Scientist: The target is a MoaD/ThiS family protein from the Nitrospinae/Tectomicrobia group: MKIQLRLYADFEEKMPSTLEEDGSASIEFEKGAEVKDILDRYKISYEDAYVILLNGRHAKKETLLIEGAELCIFPPVVGG

The starting binder is a nanobody, numbered sequentially along its chain: EVQLVESGGGLVQAGGSLRLSCVASGIDISRGFVAWYRQPPGNERDWVATILGGGPYYADSVKGRFTVSRDNAKNTLYLQMNSLEPEDTATYYCWDHEGDIWGQGTLVTVSS

Where do they meet?

Colleague: Mainly on the target's strands and neighbouring loops. The binder's CDR1 and CDR2 cover target Phe74, CDR3 lies against target Tyr50 and Val51, and the framework meets target Gly56, Arg57 and His58. All structures and binding effects here are computed, not measured.

Scientist: After p.His97Arg, does the binder attach better?

Colleague: Yes, it is predicted to. Like histidine, arginine at this CDR3 position packs against target Tyr50 and Val51 and hydrogen-bonds to the Tyr50 backbone. It gives up histidine's bond to the Tyr50 side chain, but binder Glu98 now makes one, and that arrangement may fit better. This mutant becomes the parent sequence.

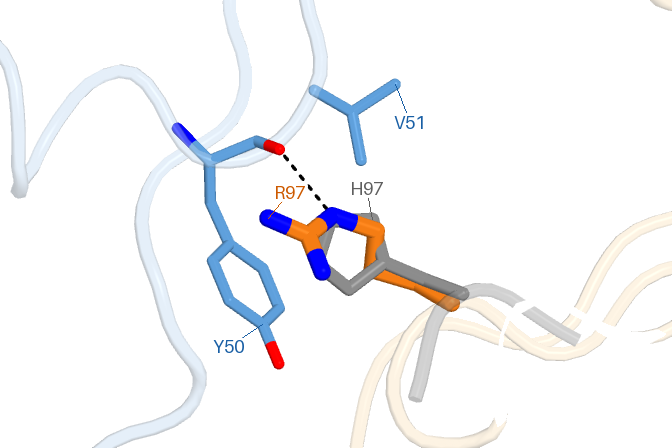
The p.His97Arg swap beside target Tyr50 and Val51, with the old side chain gray, the new one orange and target residues blue. Only one of the repeated predictions is pictured each time, with dashes for its possible hydrogen bonds; the discussion ignores those that don't recur across predictions.

Scientist: Does p.Gly32Ile/p.Glu98Asp raise binding?

Colleague: It doesn't; predicted binding is flat, so neither swap is kept. Binder residue 32, in CDR1, only grazes target Val77 either way. The shorter Asp98 keeps the hydrogen bond to target Tyr50 but stops packing against it.

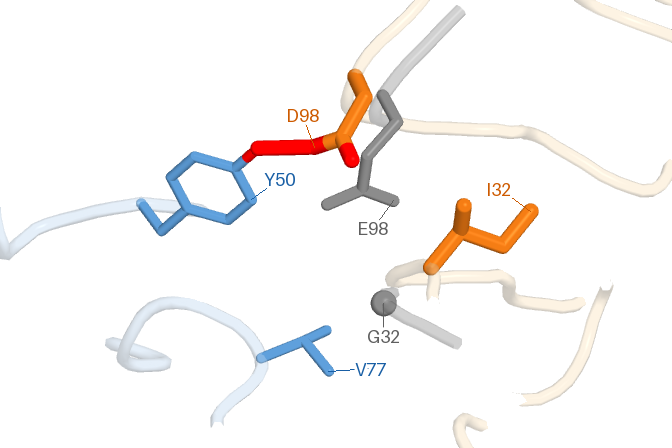
The p.Gly32Ile/p.Glu98Asp swaps with target Tyr50 and Val77.

Scientist: Should I prioritize p.Arg97Tyr?

Colleague: No, predicted binding falls, so Arg97 stays. Tyrosine still lies against target Tyr50 and Val51, but loses the hydrogen bond to the Tyr50 backbone. Packing alone seems insufficient here.

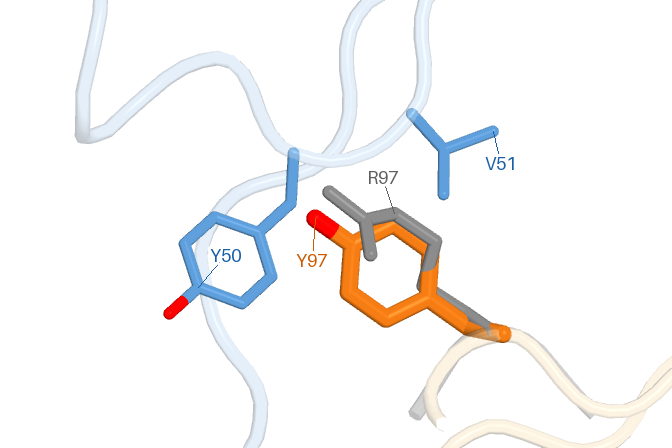
The p.Arg97Tyr swap with target Tyr50 and Val51.

Scientist: Does binding survive p.Phe33Tyr/p.Thr50Asp intact?

Colleague: No, it weakens sharply in the prediction, and the mutant is dropped. In the parent sequence, Phe33 in CDR1 rests on target Val51 and Phe74, and Thr50 in CDR2 on Phe74. The mutant has no reliable modelled position. Adding a hydroxyl and a charge against a hydrophobic patch could be costly, but neither swap can be singled out.

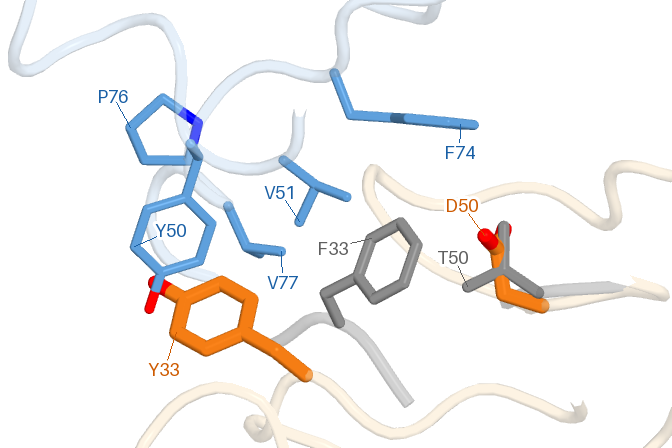
The p.Phe33Tyr/p.Thr50Asp mutant laid onto the earlier design's pose, with target Tyr50, Val51, Phe74, Pro76 and Val77.

Scientist: Which binds more tightly, p.Arg97Asp or the parent sequence?

Colleague: The parent sequence, by a wide predicted margin. The mutant cannot be placed with confidence. Aspartate is short and normally cannot donate a hydrogen bond, so it is probably a poor substitute for arginine at the backbone of target Tyr50.

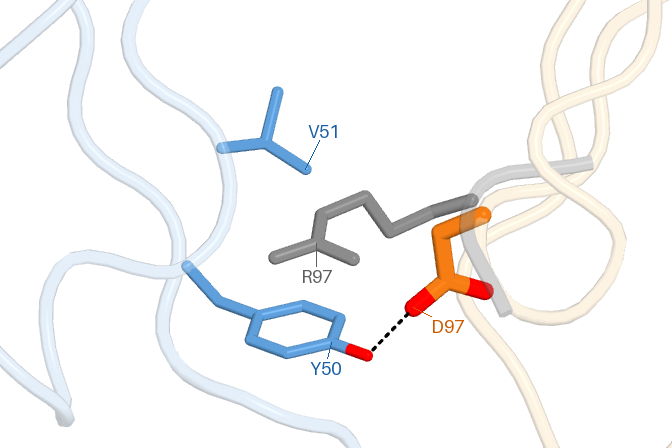
The p.Arg97Asp swap with target Tyr50 and Val51.

Scientist: Does the binder attach better after p.Arg97Leu?

Colleague: No, it is expected to attach far less well, so Arg97 remains. Again no dependable pose emerges. Leucine could in principle pack against target Tyr50 and Val51, but its side chain offers the backbone no hydrogen bond.

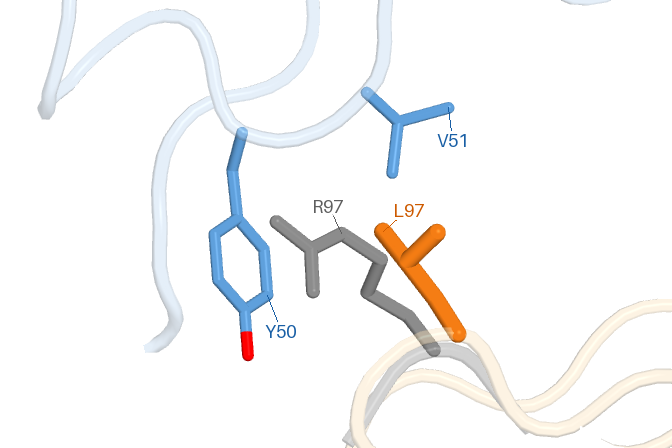
The p.Arg97Leu mutant laid onto the earlier design's pose, with target Tyr50 and Val51.

Scientist: Tell me whether p.Leu52His/p.Gly55Ser raises binding.

Colleague: It does in the prediction, and both CDR2 swaps enter the parent sequence. His52 keeps leucine's packing against target Phe74, Pro75 and Val77, and adds a hydrogen bond to the Pro75 backbone. Binder residue 55 has no lasting target contact before or after. The new bond is a plausible cause, though the swaps come together and cannot be credited separately.

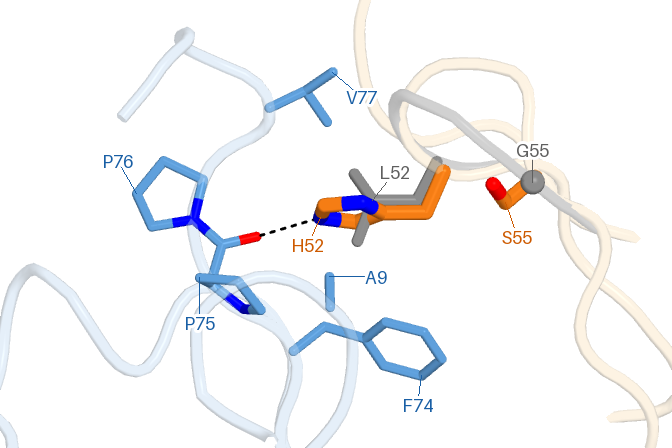
The p.Leu52His/p.Gly55Ser swaps with target Ala9, Phe74, Pro75, Pro76 and Val77.

Scientist: Is p.Gly53Tyr worth prioritizing?

Colleague: No, computed binding falls, so the glycine stays. This CDR2 position goes from brushing target Val77 to packing against it, which doesn't explain the decline. Perhaps the binder's loop needs glycine's flexibility.

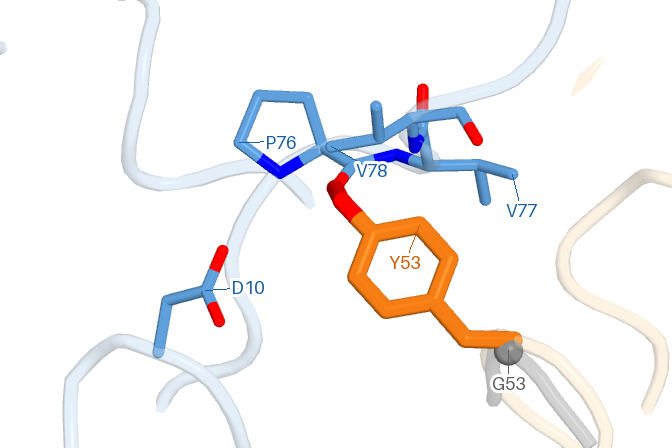
The p.Gly53Tyr swap with target Asp10, Pro76, Val77 and Val78.

Scientist: Does binding come through p.Arg97Trp intact?

Colleague: No, it is predicted to weaken greatly, and the swap is discarded. Tryptophan retains both the backbone hydrogen bond to target Tyr50 and the packing on Tyr50 and Val51. However, binder Trp95 loses target Val51, and binder Glu98 loses its bond and packing with Tyr50. The bulky ring may displace its neighbours, so the backbone bond alone is apparently not enough.

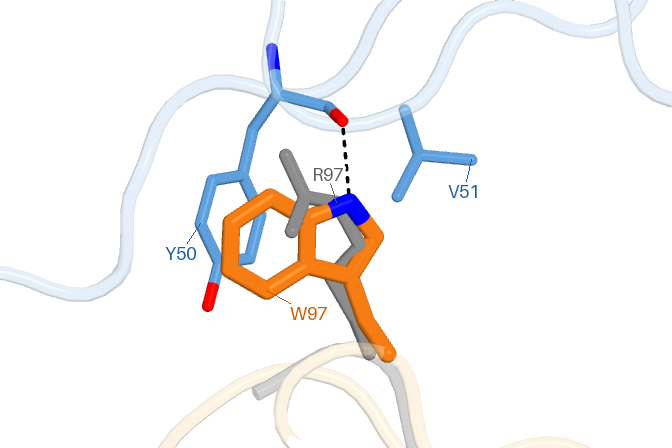
The p.Arg97Trp swap with target Tyr50 and Val51.

Scientist: Compare p.Arg97Val with the parent sequence: which binds more tightly?

Colleague: The parent sequence, with the mutant modelled as far weaker. Valine touches target Tyr50 and Val51 but lacks the backbone hydrogen bond. Binder Trp95 also stops packing on Val51, and binder Glu98 on Tyr50. A short, branched side chain seems to support this stretch of CDR3 poorly.

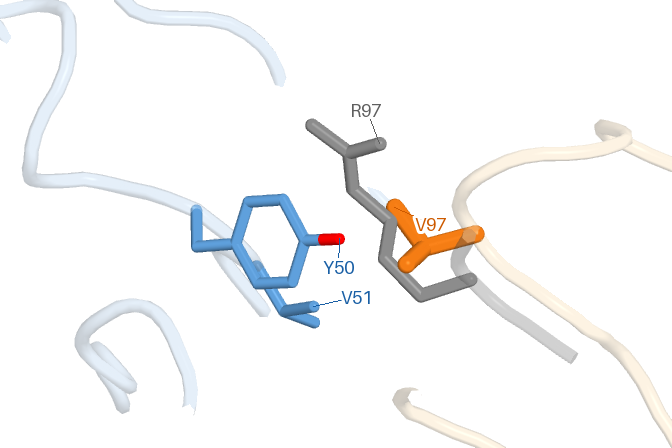
The p.Arg97Val swap with target Tyr50 and Val51.

Scientist: After p.Phe33Leu, does the binder attach better?

Colleague: Yes, the prediction improves, and Leu33 joins the parent sequence. Leucine covers target Tyr50, Val51 and Phe74, as phenylalanine does. The gains lie elsewhere: binder Trp47 packs on target Tyr8, binder Tyr57 on target Ala9, and binder His52 hydrogen-bonds to the backbone of target Pro76. A smaller hydrophobic side chain may let the surfaces settle closer.

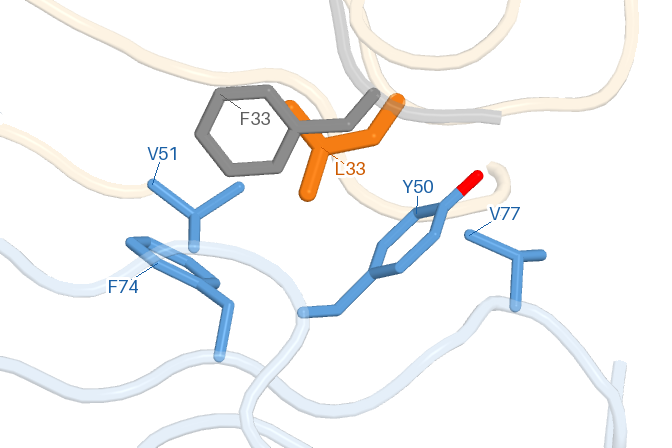
The p.Phe33Leu swap with target Tyr50, Val51, Phe74 and Val77.

Scientist: Does p.Tyr57Leu raise binding?

Colleague: It doesn't; it lowers predicted binding steeply and is left out. Binder Tyr57, in CDR2, packs against target Tyr8, Ala9 and Phe74 and hydrogen-bonds to the Ala9 backbone. With leucine, the binder's placement becomes uncertain. It probably misses the broad ring, the hydroxyl or both.

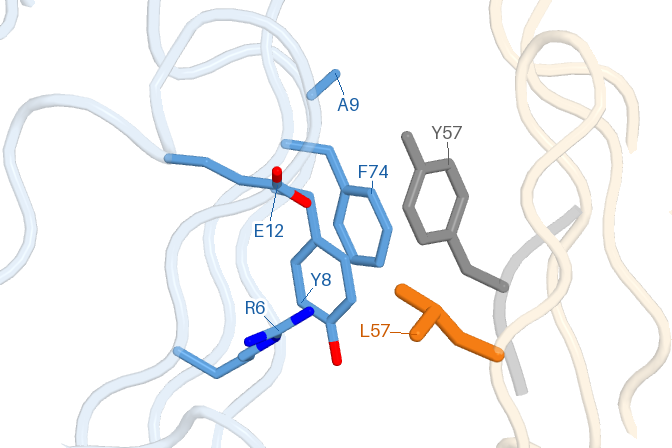
The p.Tyr57Leu swap with target Arg6, Tyr8, Ala9, Glu12 and Phe74.

Scientist: Should I give p.Tyr57Arg priority?

Colleague: No, expected binding drops heavily, so the tyrosine stays. This mutant also lacks a trustworthy pose. Arginine can donate hydrogen bonds, but a flexible, charged chain presumably cannot replace an aromatic ring against target Tyr8 and Phe74.

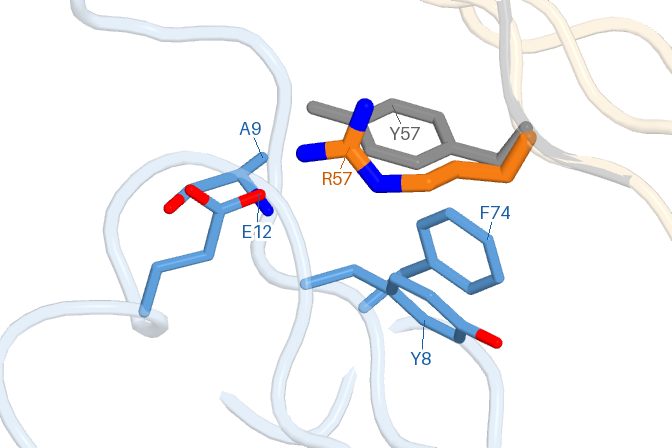
The p.Tyr57Arg mutant laid onto the earlier design's pose, with target Tyr8, Ala9, Glu12 and Phe74.

Scientist: Does binding survive p.Thr50Ala/p.Arg97Asn?

Colleague: No, it is computed to be much weaker, and neither swap is kept. No convincing pose is found. Alanine may reduce the binder's packing on target Phe74, while asparagine may be too short to reproduce arginine's contacts with target Tyr50 and Val51. Either or both could be responsible.

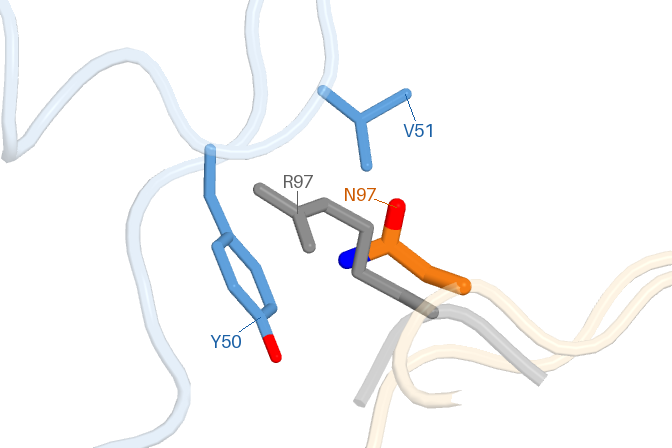
The p.Arg97Asn swap with target Tyr50 and Val51.

Scientist: Which binds more tightly, p.Glu98Phe or the parent sequence?

Colleague: Neither; they look equivalent in the prediction, and Glu98 stays. Glutamate packs against and hydrogen-bonds to target Tyr50, whereas phenylalanine hardly reaches it. That bond seems dispensable, so it is a doubtful explanation for the earlier gain with binder Arg97.

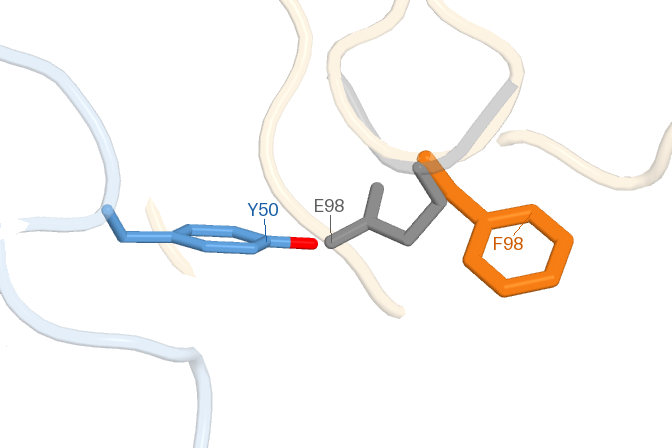
The p.Glu98Phe swap with target Tyr50.

Scientist: Does the binder attach better after p.His52Phe?

Colleague: No, it is predicted to attach less well, so His52 remains. Phenylalanine keeps the packing on target Ala9, Phe74, Pro75 and Val77 and adds Pro76, but loses the hydrogen bonds to the Pro75 and Pro76 backbone. Binder Trp47 also loses target Tyr8. As with the earlier leucine, a purely hydrophobic side chain seems to leave this loop's backbone without a partner.

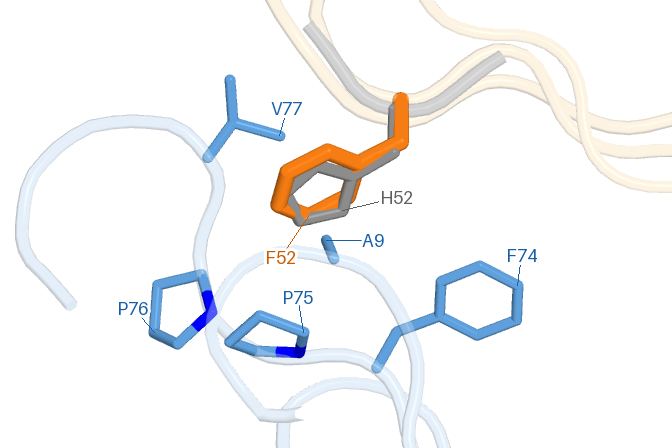
The p.His52Phe swap with target Ala9, Phe74, Pro75, Pro76 and Val77.

Scientist: Which design is best overall?

Colleague: The one carrying p.Phe33Leu/p.Leu52His/p.Gly55Ser/p.His97Arg. It has a confidently modelled interface and is predicted to bind far better than the starting nanobody.

Its sequence is: EVQLVESGGGLVQAGGSLRLSCVASGIDISRGLVAWYRQPPGNERDWVATIHGGSPYYADSVKGRFTVSRDNAKNTLYLQMNSLEPEDTATYYCWDREGDIWGQGTLVTVSS

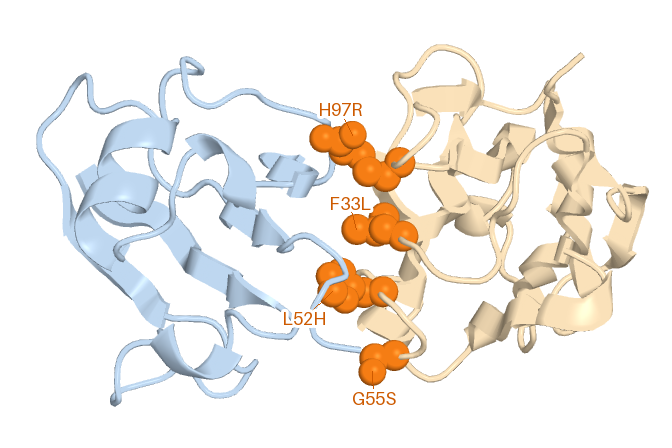
The whole final complex, with the target pale blue, the binder pale orange and side chains that differ from the start as orange spheres.

Scientist: What does this target want from a binder?

Colleague: The predictions favor close hydrophobic packing around target Val51 and Phe74, bordered by hydrogen bonds to the target's backbone. On the binder, that means a compact hydrophobic leucine at 33, a histidine at 52 that both packs and bonds, and an aromatic tyrosine at 57. Position 97 does best with arginine, which reaches the backbone of target Tyr50 without dislodging its neighbours.

Other binder contacts persist but are never varied: Trp47 on target Gly56 and Phe74; Tyr37, Trp95 and Trp102 around target His58; and salt bridges from Glu44 and Asp46 to target Arg57, and from Asp60 to target Arg6.

Binder positions 32 and 98 appear tolerant. The predictions argue against acidic, aliphatic or bulky aromatic residues at 97, leucine or arginine at 57, phenylalanine at 52 and tyrosine at 53. They also favor keeping binder Thr50, though it only ever changes alongside another swap.